# Substitutions in an antibody Fv against a Parcubacteria response regulatory domain

The target was a response regulatory domain-containing protein from the Parcubacteria group.

Target sequence: MIPRPRVLVVDDYALIRDLIVEVLDFCDVTALPHGDEACASVQQVPFDLLIVDFPLRGNAGFELVDAVRAAGYAMPIVAISVRMETLHPQLDELKIPRGQRFVKPFTPGLSGIEGCVTTLLANRPAHVA

Starting Fv, numbered sequentially along each chain: VH: EVQLVESGGGLVQPGGSLRLSCAASGFTSRNKSFNWVRQAPGKGLEWVSYINNDGSTIYYADSVKGRFTISRDNAKNSLYLQMNSLRAEDTAVYYCARLSVERISIDEYEFIYYWGQGTLVTVSS VL: DIVMTQSPLSLPVTPGEPASISCRSSQSFDDYSYFETLDWYLQKPGQSPQLLIYLVSNRLSGVPDRFSGSGSGTDFTLKISRVEAEDVGVYYCMQNVDIMTFGQGTRLEIK

Modelled complex:
Amino acid sequence: MIPRPRVLVVDDYALIRDLIVEVLDFCDVTALPHGDEACASVQQVPFDLLIVDFPLRGNAGFELVDAVRAAGYAMPIVAISVRMETLHPQLDELKIPRGQRFVKPFTPGLSGIEGCVTTLLANRPAHVA
Amino acid sequence: EVQLVESGGGLVQPGGSLRLSCAASGFTSRNKSFNWVRQAPGKGLEWVSYINNDGSTIYYADSVKGRFTISRDNAKNSLYLQMNSLRAEDTAVYYCARLSVERISIDEYEFIYYWGQGTLVTVSS
Amino acid sequence: DIVMTQSPLSLPVTPGEPASISCRSSQSFDDYSYFETLDWYLQKPGQSPQLLIYLVSNRLSGVPDRFSGSGSGTDFTLKISRVEAEDVGVYYCMQNVDIMTFGQGTRLEIK
């Protein structure tokens, strides 16, 4: 009866997009390569969770988060990066919790991002139609 | 057993058309990205086209743009390549390649591209 | 466009001796945007390509430990510590950023 969670993944790397789609097979996943498409998609689709690569080509990951929050969306945001340790100060400024940041390609560590996403989806507010 | 089977190759004259198919079977998950990769006789591997899980992202090699169209039918777990305005330089074995992410433990996985056996396309007068 | 350049293109080896294949990318990727996504394939005569190593250095299950991959930035290497007769074929490096980009191939032969 409950609709499948809707998740947006934004990463310009196809391998990571495919990995996330496989791991979150219990979700309705939209996987996009670019921040501009992602901005447009968020305004049209009520996503329950975002997974965003940082930096997504230039500052596009930061711009996406700013746009989501400026529009009043409250869905949780999970940050992913190859070099996450160097991004913590910038992500602190975006107020993305430390427990929602993961190092690509998640080898090891796959269960960490799965568990995080599952927990965030279980705690999400109900969608307003 | 996971399997990819290409079909639709054959002999065609320059300017002609062919439609290649790739049937996927034995995979536990569906809706993965696919690539077409070709290999001209005696030559190396050349990427041709990419399509993501739902068909919303599609890329083509410059050498085939405007002539080839990739598509998929997720209900049939099948991939297609429509090839129009064929040229002699399109002569090759055409492979489909599907990414599978294989879980080997709770915390580890492998990226595996599965490849079909290929289908030969010959463009000759 | 990214170009992957392999060296050497032909590699005759005596069985039991080591072999090394170099692969160089024409572009270096930002460590923040991409990780080293360099795969190695072997195509044995008459067969489809087989994955050996993914993400620079990870051996696929069932690949002998005499195969190893390394590298970063633009320079990557496949090493075979002791070549066996079954290792004959063409080796390709492939970088998968948005599309699959293959090197020219290195033909390994027993001399």

All structures and binding outcomes here were model predictions, so experiments might show something different.

## Variant 1: heavy T to V at position 57

This substitution was predicted to bind better than the start and gave the new reference. In CDR-H2, heavy T57 had only grazed target P33, whereas V57 packed against it. Replacing a hydroxyl with a methyl plausibly suited the nonpolar proline ring, although light Y34 lost its contacts with target D12.

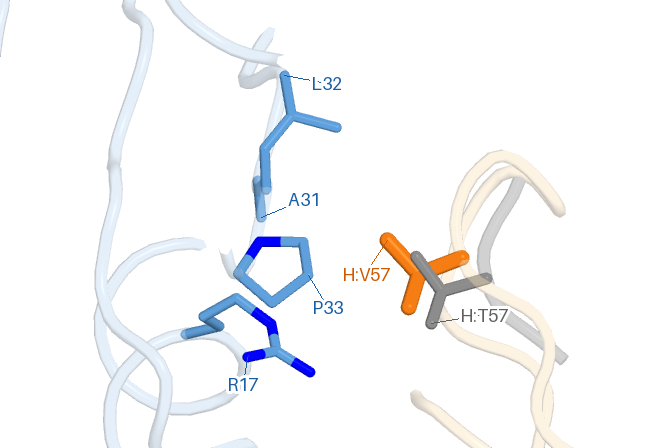
Heavy T (gray) to V (orange) at position 57, with target R17, A31, L32 and P33 (blue). In every panel, a dashed line is a polar contact in that particular model; the text follows the consensus of the predictions, so the two can differ.

## Variant 2: light S to N at position 33 and N to E at 96

By the model, this variant was more likely to bind, and it became the reference, retaining heavy V57. Both old residues had made only glancing contacts. Light N33 in CDR-L1 now reached target P55, and light E96 in CDR-L3 lay against target L15. The longer side chains may have filled gaps, but neither could be credited alone.

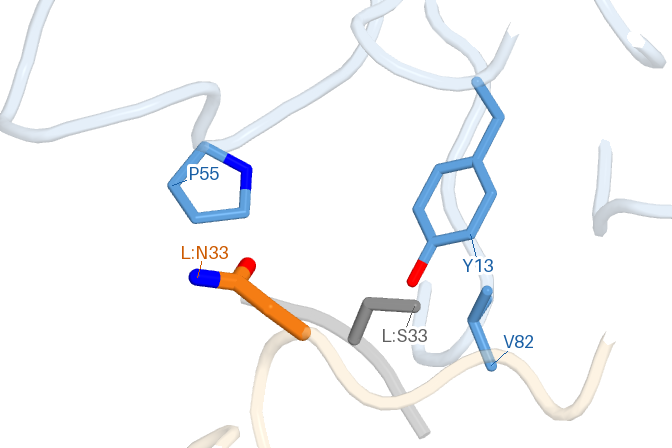
Light S to N at position 33, with target Y13, P55 and V82.

## Variant 3: light Y to D at position 32

Predicted binding was about the same, so the reference stood. Light Y32 had rested on target P55, while D32 only brushed P55 and R83. The aromatic ring appeared dispensable.

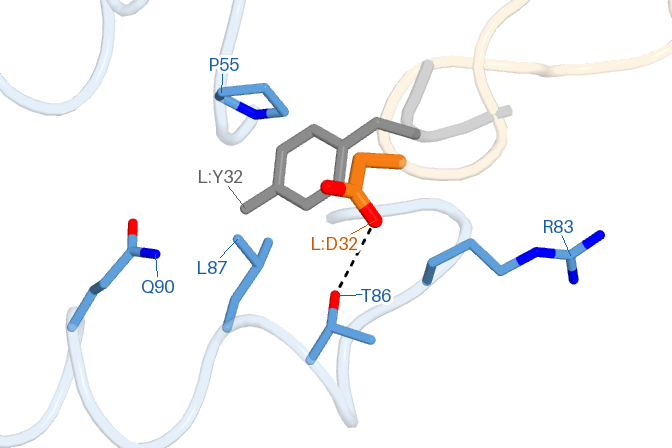
Light Y to D at position 32, with target P55 and R83.

## Variant 4: heavy S to P at position 33, S to E at 56, E to R at 108 and F to R at 111

The combination was predicted to bind far worse. In CDR-H3, heavy F111 had covered target L15 and L19; R111 gained a salt bridge to target D18 but lost L19. Heavy P33 packed against D18 without serine's hydrogen bond, heavy E56 made no lasting contact, and heavy R108 stayed on target P108. Placing a charge beside two leucines was a plausible cost, though not an isolated one.

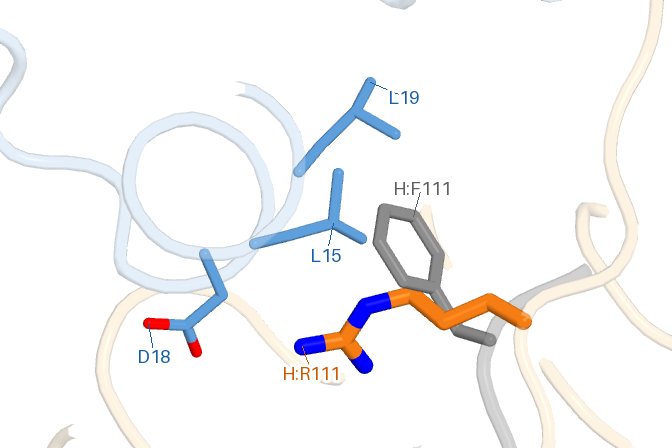
Heavy F to R at position 111, with target L15, D18 and L19.

## Variant 5: heavy V to T at position 57 and Y to F at 109; light Y to E at 32 and Y to H at 34

The model rated this variant less likely to bind. Heavy T57 lost valine's faint contacts, and heavy F109 lost the hydrogen bond to the target P105 backbone while bonding through its own backbone to target T107. Light E32 moved from target P55 to R83, and light H34 remained peripheral. Undoing the earlier valine gain may have contributed.

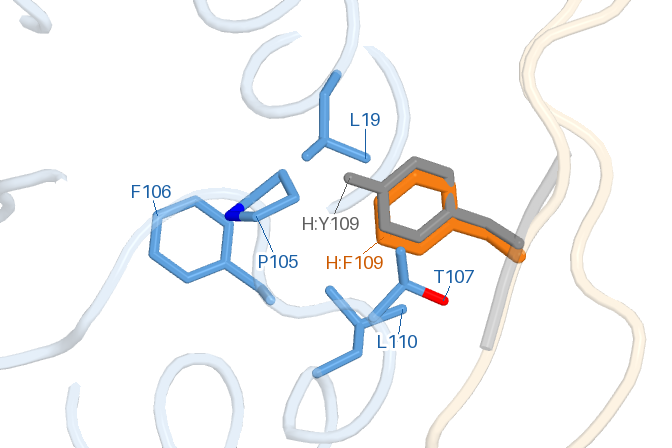
Heavy Y to F at position 109, with target L19, P105, F106 and T107.

## Variant 6: heavy S to K at position 33 and Y to N at 109; light Y to H at 32 and Y to I at 34

Predicted binding was far worse. Heavy S33 had hydrogen-bonded to target D18, and heavy Y109 had lain against target L19, P105 and T107. The variant could not be placed reliably on the target, so no new contacts could explain the result.

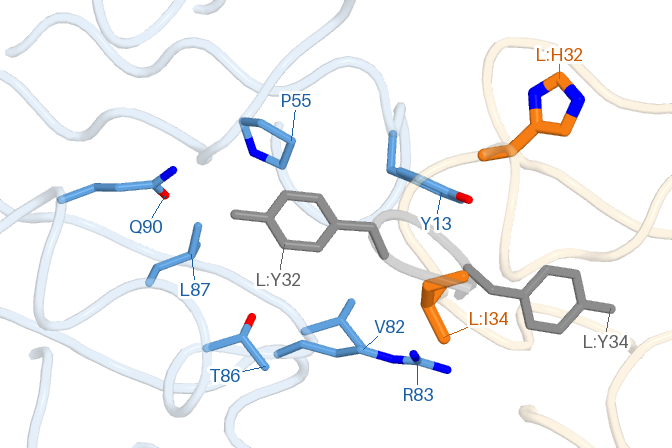
Light Y to H at position 32 and Y to I at 34, laid onto the reference pose, with target Y13, P55 and V82.

## Variant 7: heavy Y to F at position 109

Alone, this substitution left predicted binding essentially unchanged and was not kept. Heavy F109 lost the hydrogen bond to target P105 but packed against L19, F106, T107 and L110, adding a backbone bond to T107. The hydroxyl seemed unnecessary while the ring remained.

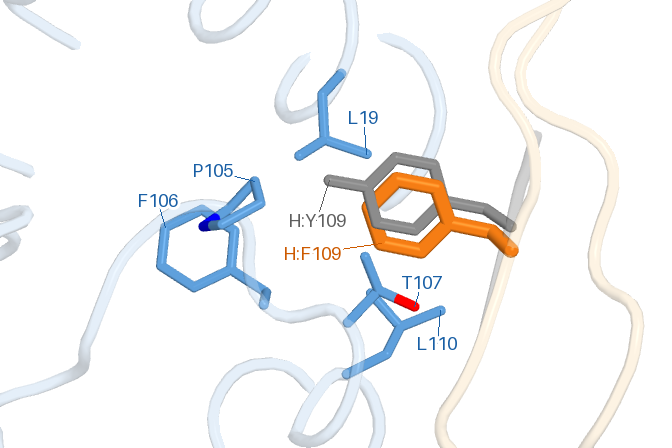
Heavy Y to F at position 109, with target L19, P105, T107 and L110.

## Variant 8: heavy F to P at position 111

This single change made the Fv far less likely to bind, by the model. Heavy P111 still met target L15 but no longer reached L19. The large ring probably mattered because it spanned both leucines, although proline may also have distorted the loop.

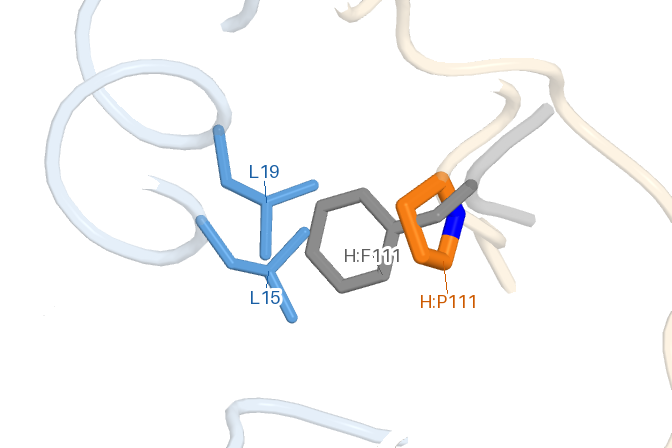
Heavy F to P at position 111, with target L15 and L19.

## Variant 9: heavy N to H at position 53

The variant was predicted to bind about as well as the reference, which stayed. Like asparagine, heavy H53 lay against target V21, and it added a hydrogen bond to the target V29 backbone. Packing lost elsewhere may have offset that bond.

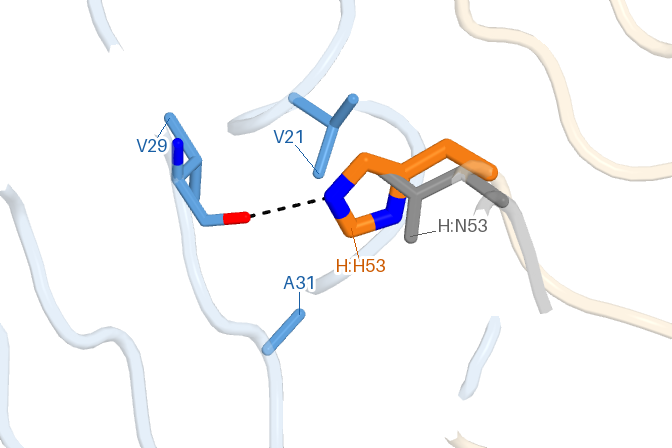
Heavy N to H at position 53, with target V21, V29 and A31.

## Variant 10: light D to W at position 31 and Y to F at 32

The pair made no clear difference to predicted binding and was set aside. Light D31 had lacked a stable contact, whereas W31 formed a backbone hydrogen bond to target R83. Light F32 left target P55 for R83. The added aromatic bulk apparently offered little.

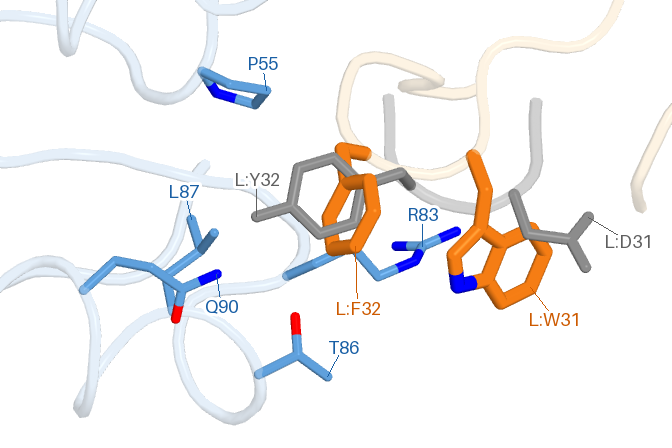
Light D to W at position 31 and Y to F at 32, with target P55 and R83.

## Variant 11: heavy R to A at position 30, N to D at 52 and Y to W at 113; light T to E at 37

This set was predicted to bind worse. Light T37 had sat against target Y13 and L15, and the charged E37 held neither. Heavy A30 removed a positive charge near target R4 but gave up packing with D25. Heavy positions 52 and 113 had little contact before or after. Lost packing was a possible cause, but no substitution was isolated.

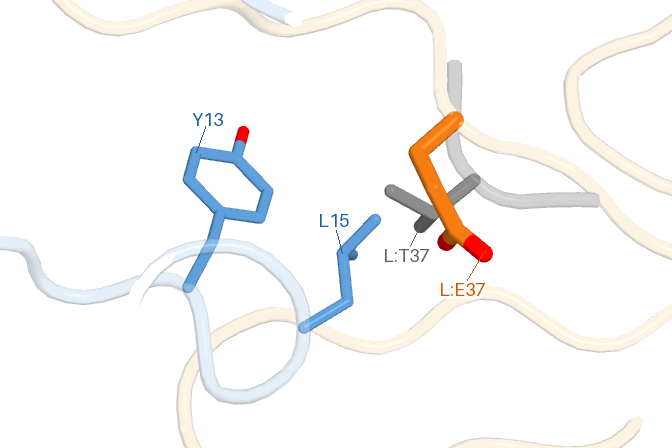
Light T to E at position 37, with target Y13 and L15.

## Variant 12: heavy D to Y at position 107; light V to G at 97

Binding became far less likely, by the model, and the pose shifted. Heavy D107 had hydrogen-bonded to target G109, L110 and S111 at the start of a helix, where exposed backbone NH groups typically favor aspartate. The bulky Y107 merely skimmed S111. Light G97 also lost valine's packing with target Y13 and its backbone bond to A14.

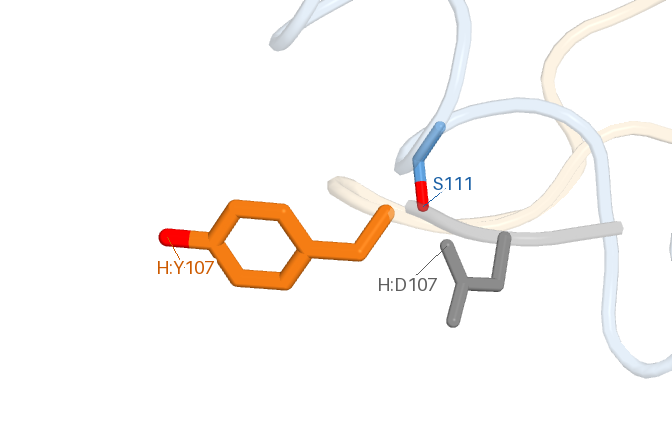
Heavy D to Y at position 107, with target S111 and the old binder laid onto the new pose.

## Variant 13: heavy N to H at position 53; light V to G at 97

Predicted binding held level, and the reference remained. Heavy H53 again bonded to target V29, while light G97 again loosened from target Y13 and A14. Tolerance of glycine here pointed to heavy Y107 as the likelier problem in variant 12.

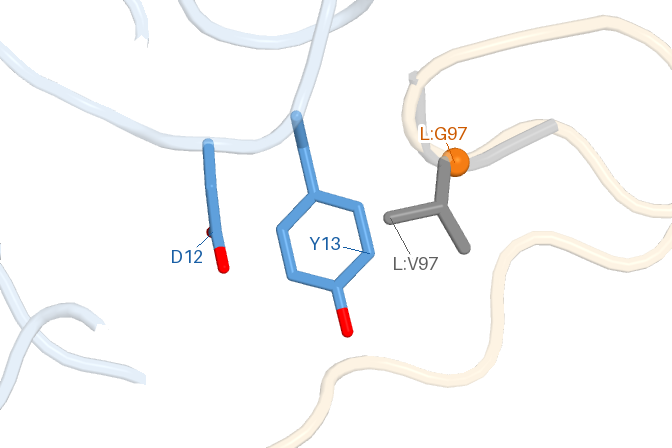
Light V to G at position 97, with target D12 and Y13.

## Variant 14: light Y to E at position 32

The model found this variant about equally likely to bind, and it was not adopted. Light E32 exchanged packing with target P55 for a salt bridge to R83, apparently an even trade.

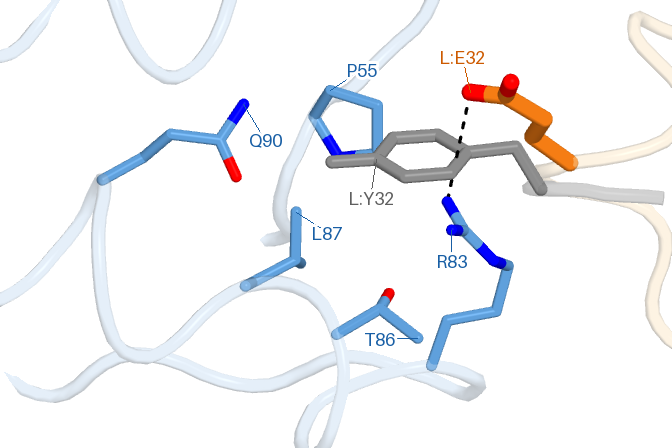
Light Y to E at position 32, with target P55 and R83.

## Variant 15: heavy D to N at position 107 and F to A at 111

With both substitutions, the Fv was predicted to bind worse. Neutral heavy N107 stayed against target P108 but lost the hydrogen bonds to G109, L110 and S111. Heavy A111 reached target L15 but not L19. Either loss could have contributed.

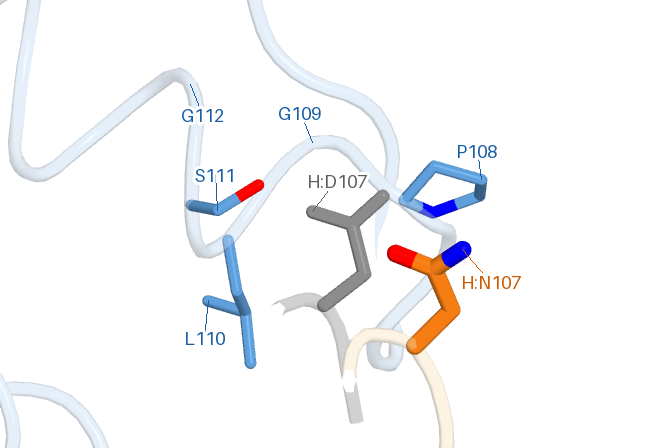
Heavy D to N at position 107, with target P108, G109, L110 and S111.

## Variant 16: heavy S to A at position 33, N to H at 53 and E to G at 108; light Y to D at 32

This variant was predicted to bind better and became the reference. Light D32 left target P55 for a salt bridge with R83, and heavy H53 bonded to the target V29 backbone. Heavy A33 lost serine's hydrogen bond to target D18, while heavy Y50 gained one. Heavy G108 gave up contact with target P108.

Heavy H53 and light D32 had each been neutral alone. The gain may therefore have come from heavy A33, heavy G108 or the combination; the contacts did not settle which.

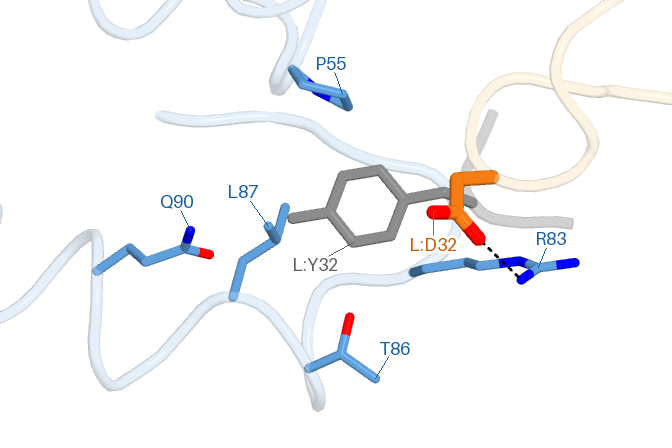
Light Y to D at position 32, with target P55 and R83.

## The final design and what the target favored

Variant 16 was the best design overall and was predicted to bind far better than the start, with a confidently modelled interface. It carried heavy A33, H53, V57 and G108, and light D32, N33 and E96.

Final sequence: VH: EVQLVESGGGLVQPGGSLRLSCAASGFTSRNKAFNWVRQAPGKGLEWVSYINHDGSVIYYADSVKGRFTISRDNAKNSLYLQMNSLRAEDTAVYYCARLSVERISIDGYEFIYYWGQGTLVTVSS VL: DIVMTQSPLSLPVTPGEPASISCRSSQSFDDDNYFETLDWYLQKPGQSPQLLIYLVSNRLSGVPDRFSGSGSGTDFTLKISRVEAEDVGVYYCMQEVDIMTFGQGTRLEIK

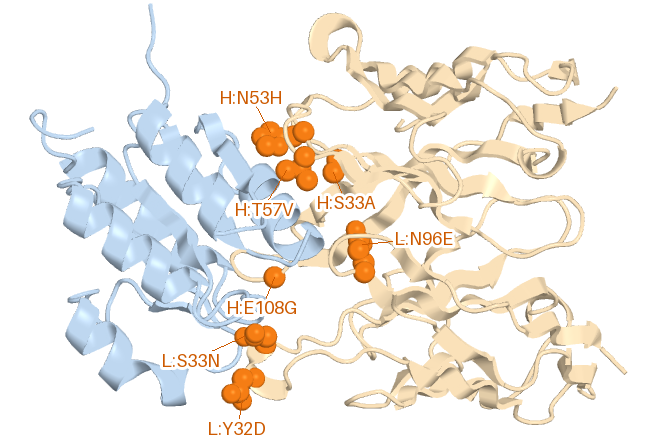
The final complex, with the target pale blue, the binder pale orange and side chains that differed from the start as orange spheres.

The predictions favored an interface anchored by heavy CDR-H3: a large hydrophobic ring at 111 across target L15 and L19, aspartate at 107 against target G109 to S111, and either Y or F at 109. Heavy K32 and R103 formed salt bridges to target E22 and E114, and light F35 lay against target Y13, though these three were never varied.

Around that core, the predictions favored valine over threonine at heavy 57, and light N33 and E96 as a pair. Light 32 accepted aromatic or acidic residues, while small residues at heavy 33 and 108 were supported only in combination. The clearest things to avoid were proline at heavy 111 and, by inference, tyrosine at heavy 107. Combinations with R or A at heavy 111, N at heavy 107 or 109, or E at light 37 also fared poorly. An extra hydrogen bond or salt bridge alone did not ensure better predicted binding.